# Designing a minibinder for an HTH hxlR-type domain-containing protein

The target is an HTH hxlR-type domain-containing protein from Pseudomonadota.

Target sequence: MNQIIKLNITSKAKSHCPISFAAEVIADHWSVLVLRDIVIHNRRSFNSILINNNENISSATLAKRLKRMCDLELLCTSDDPTHSQRKIYSLTSKGMDLVPIMVEMFRFGKKHTAPSPTATSSAATSPTATSIPENMKRPLSSYEENLFEDLRLTHLNHAENTI

Starting binder: QEREEARELLEEALRQYEEREANGGGLSPEDEEEFFMAILFADIRINQGSPESYRFAREYLEAALEVLRRN

A model of the two together, with the target as the first chain:
Amino acid sequence: MNQIIKLNITSKAKSHCPISFAAEVIADHWSVLVLRDIVIHNRRSFNSILINNNENISSATLAKRLKRMCDLELLCTSDDPTHSQRKIYSLTSKGMDLVPIMVEMFRFGKKHTAPSPTATSSAATSPTATSIPENMKRPLSSYEENLFEDLRLTHLNHAENTI
Amino acid sequence: QEREEARELLEEALRQYEEREANGGGLSPEDEEEFFMAILFADIRINQGSPESYRFAREYLEAALEVLRRN
């Protein structure tokens, strides 16, 4: 009874904010990790994700997240030419726009996790906002652009080239 | 062959990074970011599994090793 009253609160009004829409995917723990397995680890089938997921996702959770991402048109399936019952998951053009976001999530995580208990020694120079990395060979943005283009080709053309 | 060579180069870069950390010679935050972004991009390329992707992976790994060498 009290649950029905809580559901009538206007706090459940749909948001038109684009960040709110994106959060339906990005703020969902398992959706992000499944996307990581597909994009970074190139795990493209249900079983390859289920068996190799480092966080031990359940089959029920995995099925729900893959279905949701397909329903949102972020993923698509094609038939595996080597196994008639296996589906291959690929990013759609819409789903490819999540890849730069995942890269930034990696950057944030790497910057703010401290795997060693080093560092409060005063020997560390304080990084300043003025310290900008200088890549003598290539800017980091060039690496990102090449990667995004190749991932796009891999996911979009692979699905089309499955004769 | 090319996949194994790229994977071995990635593991070597990580071993050199870890040895540096163990010896107290840590990278600046900016250099550490550059190193690990190059590692991430190389790993993605290796997992793609084509000869072209392995060549890109080696390029990224050379950039990662240069970060360690210049420090």

Every structure and outcome here comes from a computed prediction, and none has been confirmed by experiment.

## R45->Q

What happens when R45, on the binder's second helix, becomes a neutral glutamine?

Prediction: Computed binding goes down. R45 forms a salt bridge with target D150, lies against L147 and hydrogen-bonds to the backbone of N146. The variant cannot be placed reliably, so its contacts are unknown, but glutamine probably lacks the charge and reach this site favors. The starting design remains the template, the design on which variants are built.

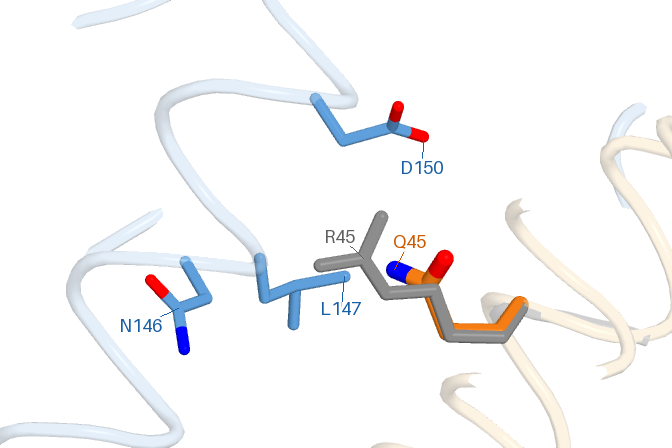
R45->Q laid onto the template's pose, with the old side chain gray, the new one orange and target N146, L147 and D150 blue. Only one of the repeated predictions is pictured each time, with dashes for its possible hydrogen bonds; some don't hold up in repeat predictions, and the text doesn't count them.

## F36->I + I44->V + R70->H

How does the binder fare with two smaller hydrophobic residues on helix 2 and a histidine near its end?

Prediction: It is expected to be a weaker binder. In the template, F36 rests on target F106 and K110, I44 sits among target I40, L147 and L151, and R70 has no lasting contact. No dependable pose emerges. Lost hydrophobic surface is a plausible cause, though no single substitution can be blamed.

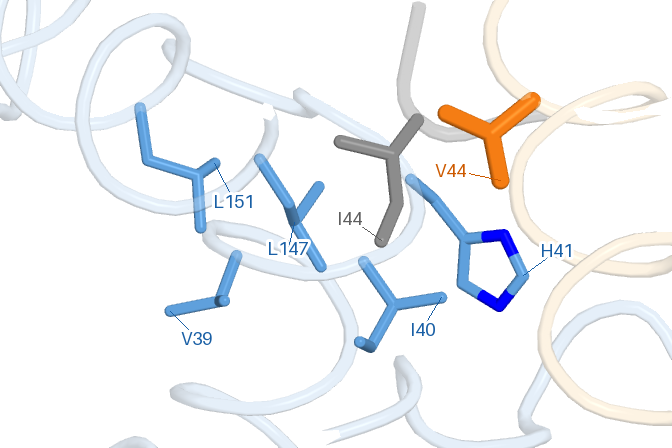
I44->V beside target I40, L147 and L151.

## F36->H + Q48->L

Suppose helix 2 becomes more polar at position 36 and more hydrophobic at 48. What follows?

Prediction: Computed binding goes up, and this variant becomes the template. The binder shifts, with H36 keeping the old ring's contacts to target F106 and K110. Position 48 trades a hydrogen bond to target D150 for packing against L151 and T154. Leucine may suit that nonpolar surface better, but the two substitutions are not tested separately.

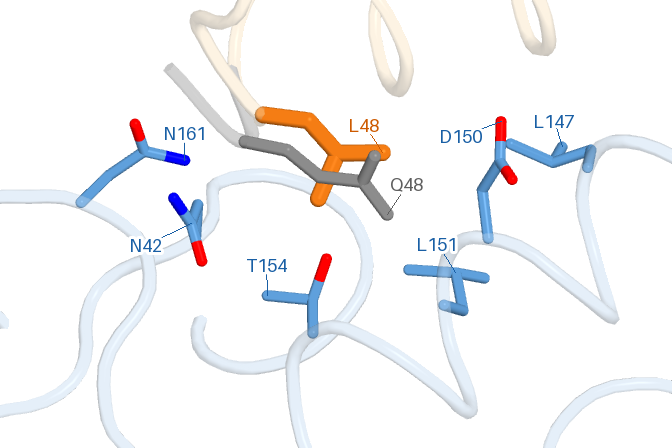
Q48->L near target D150, L151 and T154.

## L27->F + M37->F + E59->L

What comes of phenylalanines in the binder's loop and second helix, together with a leucine in its third?

Prediction: This is a much poorer predicted binder, with no trustworthy placement. L27 has no regular partner in the template, but M37 lies against target F106 and R107, and E59 hydrogen-bonds to target Y143. A rigid ring may not fit where flexible methionine does, and leucine's side chain cannot supply the hydrogen bond.

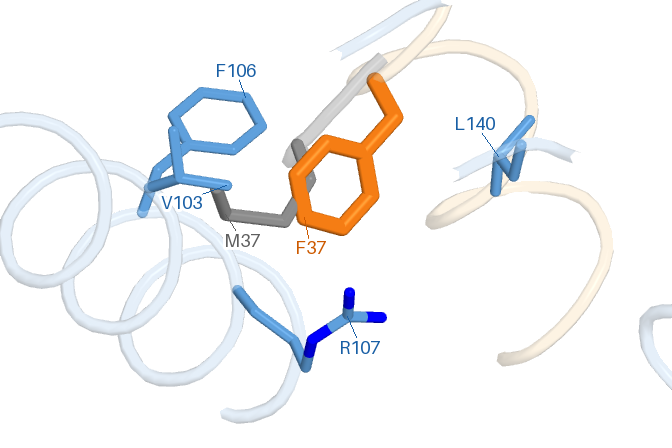
M37->F among target V103, F106, R107 and L140.

## G25->N + G26->P + R45->Q

How does glutamine at 45 behave when two of the binder's loop glycines are also replaced?

Prediction: The variant is expected to be a weaker binder. G26 only grazes target T118, and neither new loop residue makes a lasting contact. Q45 still touches target L147, but a hydrogen bond replaces the salt bridge to D150 and the bond to N146 disappears. As the pose moves, binder L48 reaches target D150 while binder I44 leaves target L151. The lost charge again looks a likely contributor.

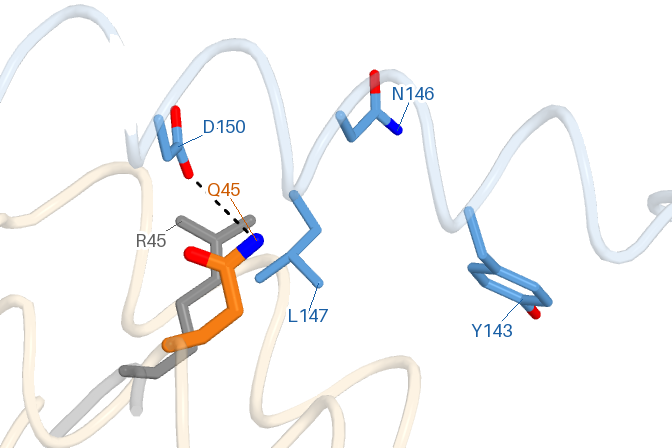
R45->Q with target Y143, N146, L147 and D150.

## G26->P + F41->I + R45->Q

And if that proline and glutamine come with an isoleucine in the middle of helix 2?

Prediction: Computed binding goes down sharply, and the pose is uncertain. The template's F41 spans target V103, E144 and L147, a surface that a shorter, branched side chain may cover poorly. That loss could compound the removal of R45's charge, although F41->I is not examined alone.

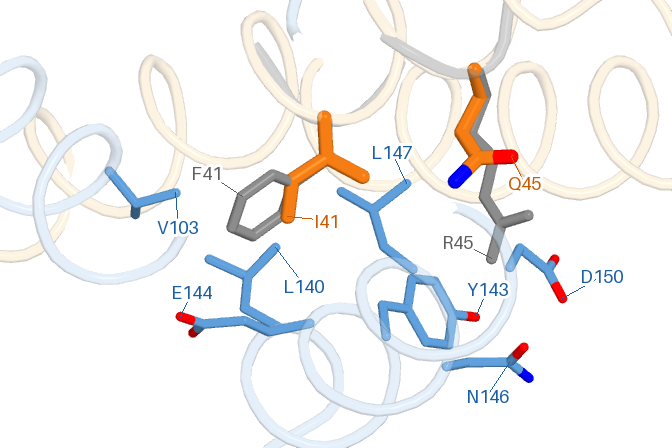
R45->Q + F41->I laid onto the template's pose, near target V103, E144, L147 and D150.

## R45->E + Y60->F

What is the effect of reversing the charge at binder position 45 and removing the hydroxyl from Y60, on helix 3?

Prediction: The result is a far poorer predicted binder that finds no reliable position. Glutamate would face target D150 with a like charge, presumably turning attraction into repulsion. Phenylalanine might still lie against target Y143, but it cannot make Y60's hydrogen bond to that residue's backbone.

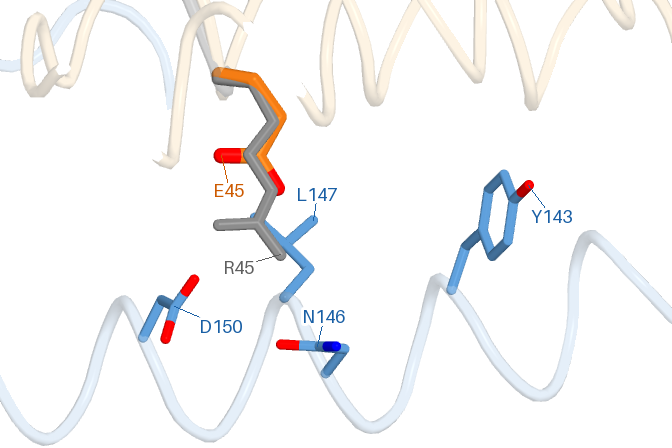
R45->E laid onto the template's pose, beside target N146, L147 and D150.

## N47->L

Late in helix 2, what happens when asparagine gives way to a hydrophobic residue of similar size?

Prediction: Computed binding goes down steeply. N47 hydrogen-bonds to the backbone of target I40, leans on H41 and bonds through its own backbone to N42. The variant's contacts cannot be read with confidence. Since only one residue changes, the amide appears important: leucine would leave a polar backbone group without its partner.

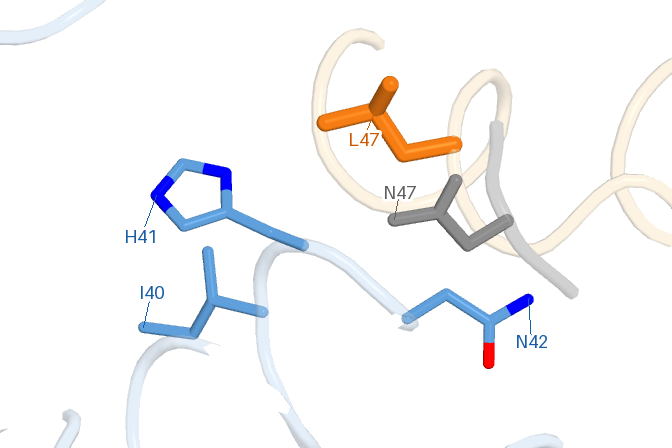
N47->L next to target I40, H41 and N42.

## E33->R + L40->V + L48->I

How does helix 2 respond to a charge reversal and two leucines exchanged for beta-branched residues?

Prediction: The variant is expected to be a much weaker binder, and its placement is unresolved. E33 forms a salt bridge with target R107, which an arginine would probably repel. Binder L40 meets target I40 and F106, while L48 meets target L151 and T154. Branching nearer the backbone could spoil either fit and is less favorable in a helix.

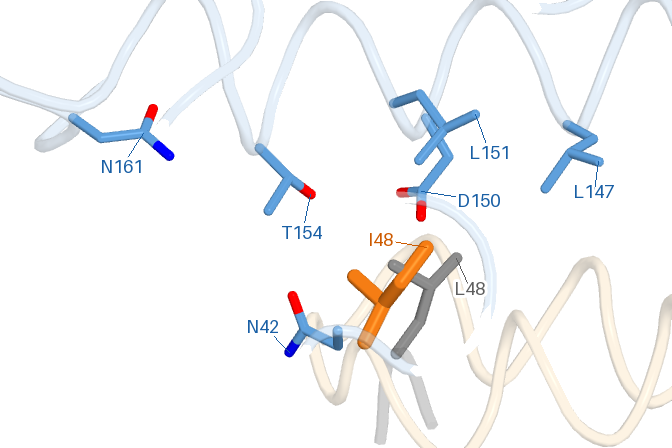
L48->I near target D150, L151 and T154.

## H36->V + M37->R + R45->I

What if helix 2 carries arginine at 37 instead of 45, with valine at 36 and isoleucine at 45?

Prediction: Computed binding goes down a long way, leaving no credible pose. In the template, H36 contacts target F106 and K110, and M37 contacts target F106 and R107. Arginine would bring positive charge to this already positive patch, while isoleucine cannot pair with target D150. Any of the three substitutions could contribute.

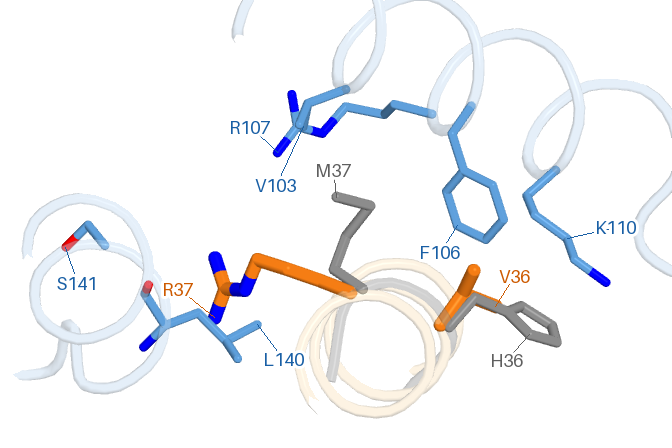
M37->R + H36->V laid onto the template's pose, by target F106, R107 and K110.

## M37->L

What does leucine alone do at binder position 37?

Prediction: It makes a better predicted binder, which becomes the template. L37 touches target F106 and R107 just as methionine does, but the pose adjusts and binder S53 gains a hydrogen bond to target T162. Leucine stays hydrophobic with fewer rotatable bonds, which may help seat the helix. The local contacts alone do not explain the gain.

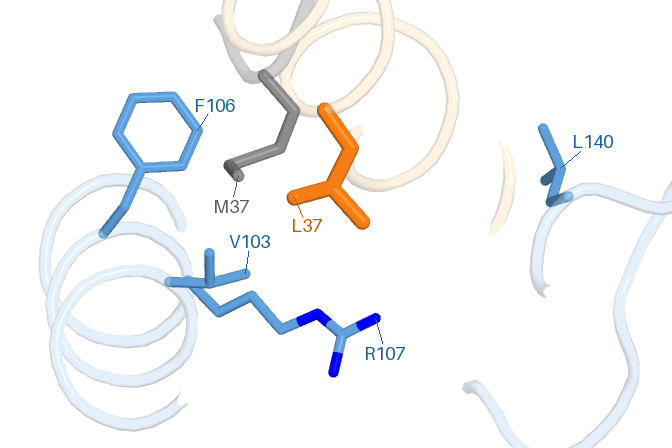
M37->L among target V103, F106, R107 and L140.

## L40->F + F56->H

How does the binder fare with an aromatic ring at 40 and a more polar ring at 56, on helix 3?

Prediction: Computed binding goes down markedly. F40 retains target I40 and F106, whereas position 56 goes from resting on target N146 to merely brushing D150. In the altered pose, binder L48 gains target T154, but I44 loses target L151, and L48 and S53 both lose their hydrogen bonds to target T162.

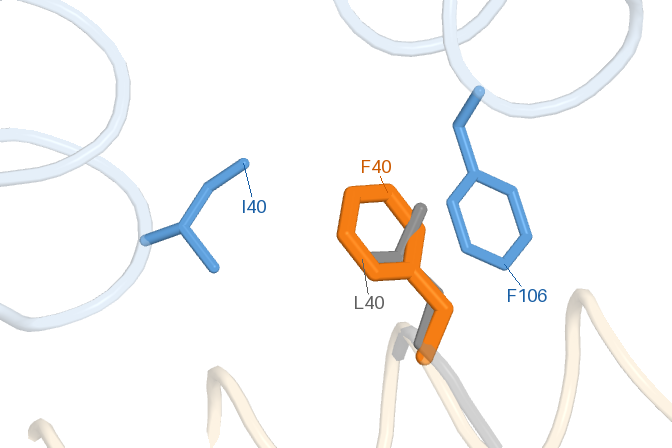
L40->F against target I40 and F106.

## L40->F

What does the same phenylalanine do when binder F56 is left in place?

Prediction: This too is a far poorer predicted binder, so L40->F is enough to cause a large drop. The ring keeps leucine's partners, target I40 and F106, yet the binder moves. I44 again parts from target L151, and both hydrogen bonds to target T162 vanish. The extra bulk seems to displace the helix, with costs well away from the substitution.

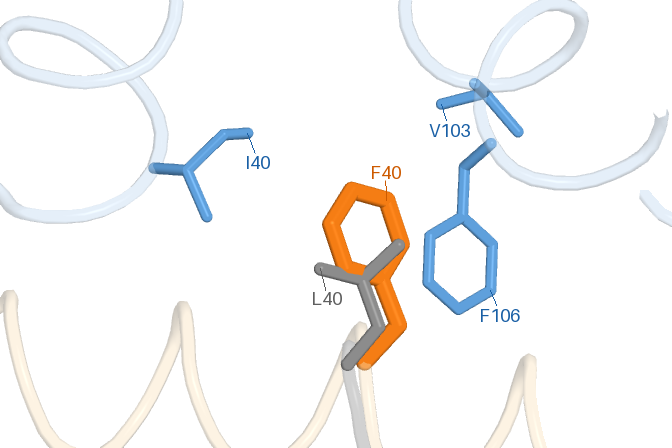
L40->F with target V103, F106 and I40.

## D31->S + L37->I + N47->D

What happens when helix 2 takes serine at 31, leucine's isomer at 37 and an acid in place of the amide at 47?

Prediction: It is expected to be a far weaker binder, with no dependable geometry. D31 has no consistent target contact. Isoleucine may fit target F106 and R107 less well than L37 does, and charged aspartate cannot donate a side-chain hydrogen bond to the backbone of target I40. The latter would agree with N47->L, though it is not isolated here.

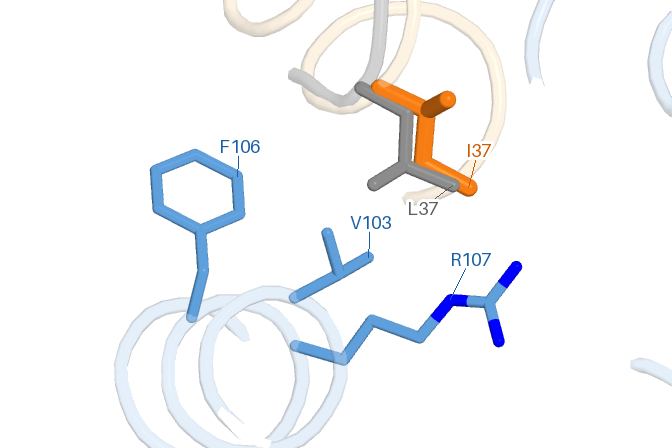
L37->I laid onto the template's pose, beside target V103, F106 and R107.

## A38->L + F56->H + A63->H

Suppose two binder alanines, on helices 2 and 3, grow larger while F56 becomes histidine. Which way does the result go?

Prediction: Computed binding goes up substantially, and all three substitutions enter the template. Neither alanine holds a steady contact beforehand. Now L38 lies against target L140 and Y143, and H63 against target P139 and Y143. The pose changes, position 56 leaves target N146, and binder Y60 loses its hydrogen bond to the Y143 backbone. Added packing from two helices probably outweighs those losses, though each substitution's share is unknown.

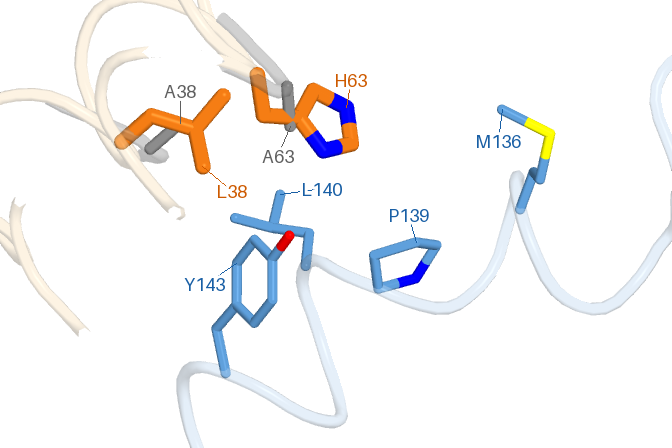
A63->H + A38->L with target M136, P139, L140 and Y143.

## R7->E + L40->F + R58->I

On this template, what comes of phenylalanine at 40 along with replacing arginines on helices 1 and 3?

Prediction: The variant is a much poorer predicted binder. Positions 7 and 58 have no stable target contact before or after. F40 adds target V103 to I40 and F106, and binder Y60 regains its bond to the backbone of target Y143. However, the shifted binder loses the L48 and S50 hydrogen bonds to target T162, along with L48's packing there.

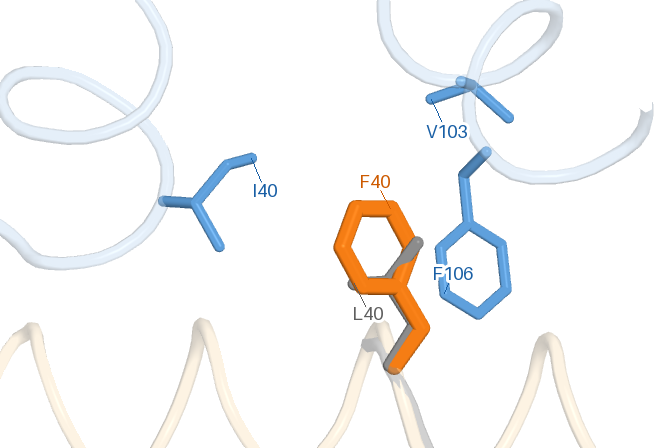
L40->F near target I40, V103 and F106, with the old binder laid onto the new pose.

## L40->F with R7 and R58 retained

How does that phenylalanine fare when both binder arginines stay?

Prediction: Computed binding goes down, though less severely. F40 again adds target V103 to leucine's contacts, binder F41 also reaches V103, and Y60 recovers its bond to target Y143. The same links to target T162 break, suggesting that the ring's new contacts do not repay the displacement. The contacts do not clearly explain why replacing the arginines deepens the loss.

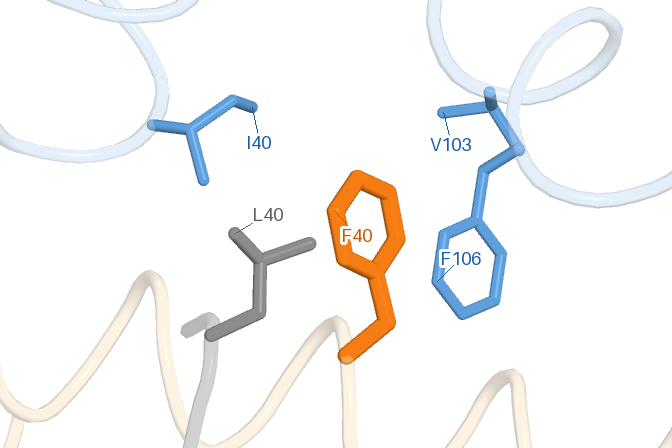
L40->F beside target I40, V103 and F106.

## What the predictions favor

The best design carries F36->H + M37->L + A38->L + Q48->L + F56->H + A63->H. It is a far better predicted binder than the start, and its interface is modelled with confidence.

Final binder: QEREEARELLEEALRQYEEREANGGGLSPEDEEEFHLLILFADIRINLGSPESYRHAREYLEHALEVLRRN

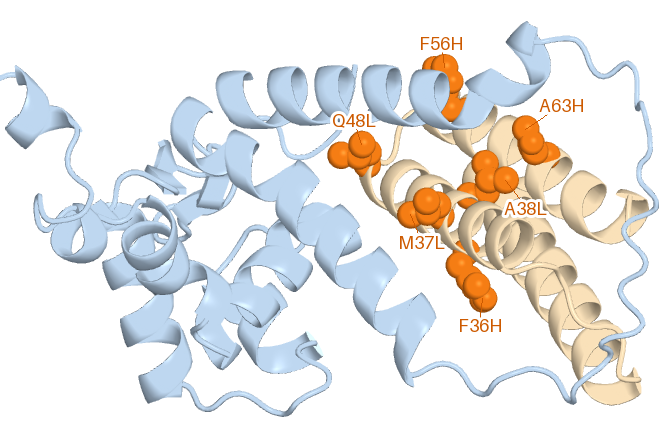
The final complex, with the target pale blue, the binder pale orange and the side chains that differ from the start as orange spheres.

The predictions favor a hydrophobic face along binder helix 2. Leucine suits position 37, against target F106, R107 and L140, and position 40, against target I40 and F106. Binder F41 and I44 continue that face across target L147, and L48 extends it to target L151. At the edge, position 36 accepts a histidine ring beside target F106 and K110. Larger side chains at 38 and 63, introduced together with H56, join binder E59 and Y60 around target Y143.

Polar contacts frame this core. The favored binder has an arginine at 45 for target D150 and an asparagine at 47 for the backbone of target I40, each supported by a single substitution. It also keeps an acid at 33 opposite target R107, and a pose that lets S50, S53 and the L48 backbone hydrogen-bond to target T162.

The predictions argue most directly against removing the positive charge at 45, making 47 hydrophobic or putting phenylalanine at 40. Positive charge near target R107, an aromatic ring at 37 and new beta-branched residues along helix 2 also accompany poorer computed binding, though only in combinations. Added bulk appears most useful where a small residue falls short of the target, and risky where a side chain already fits.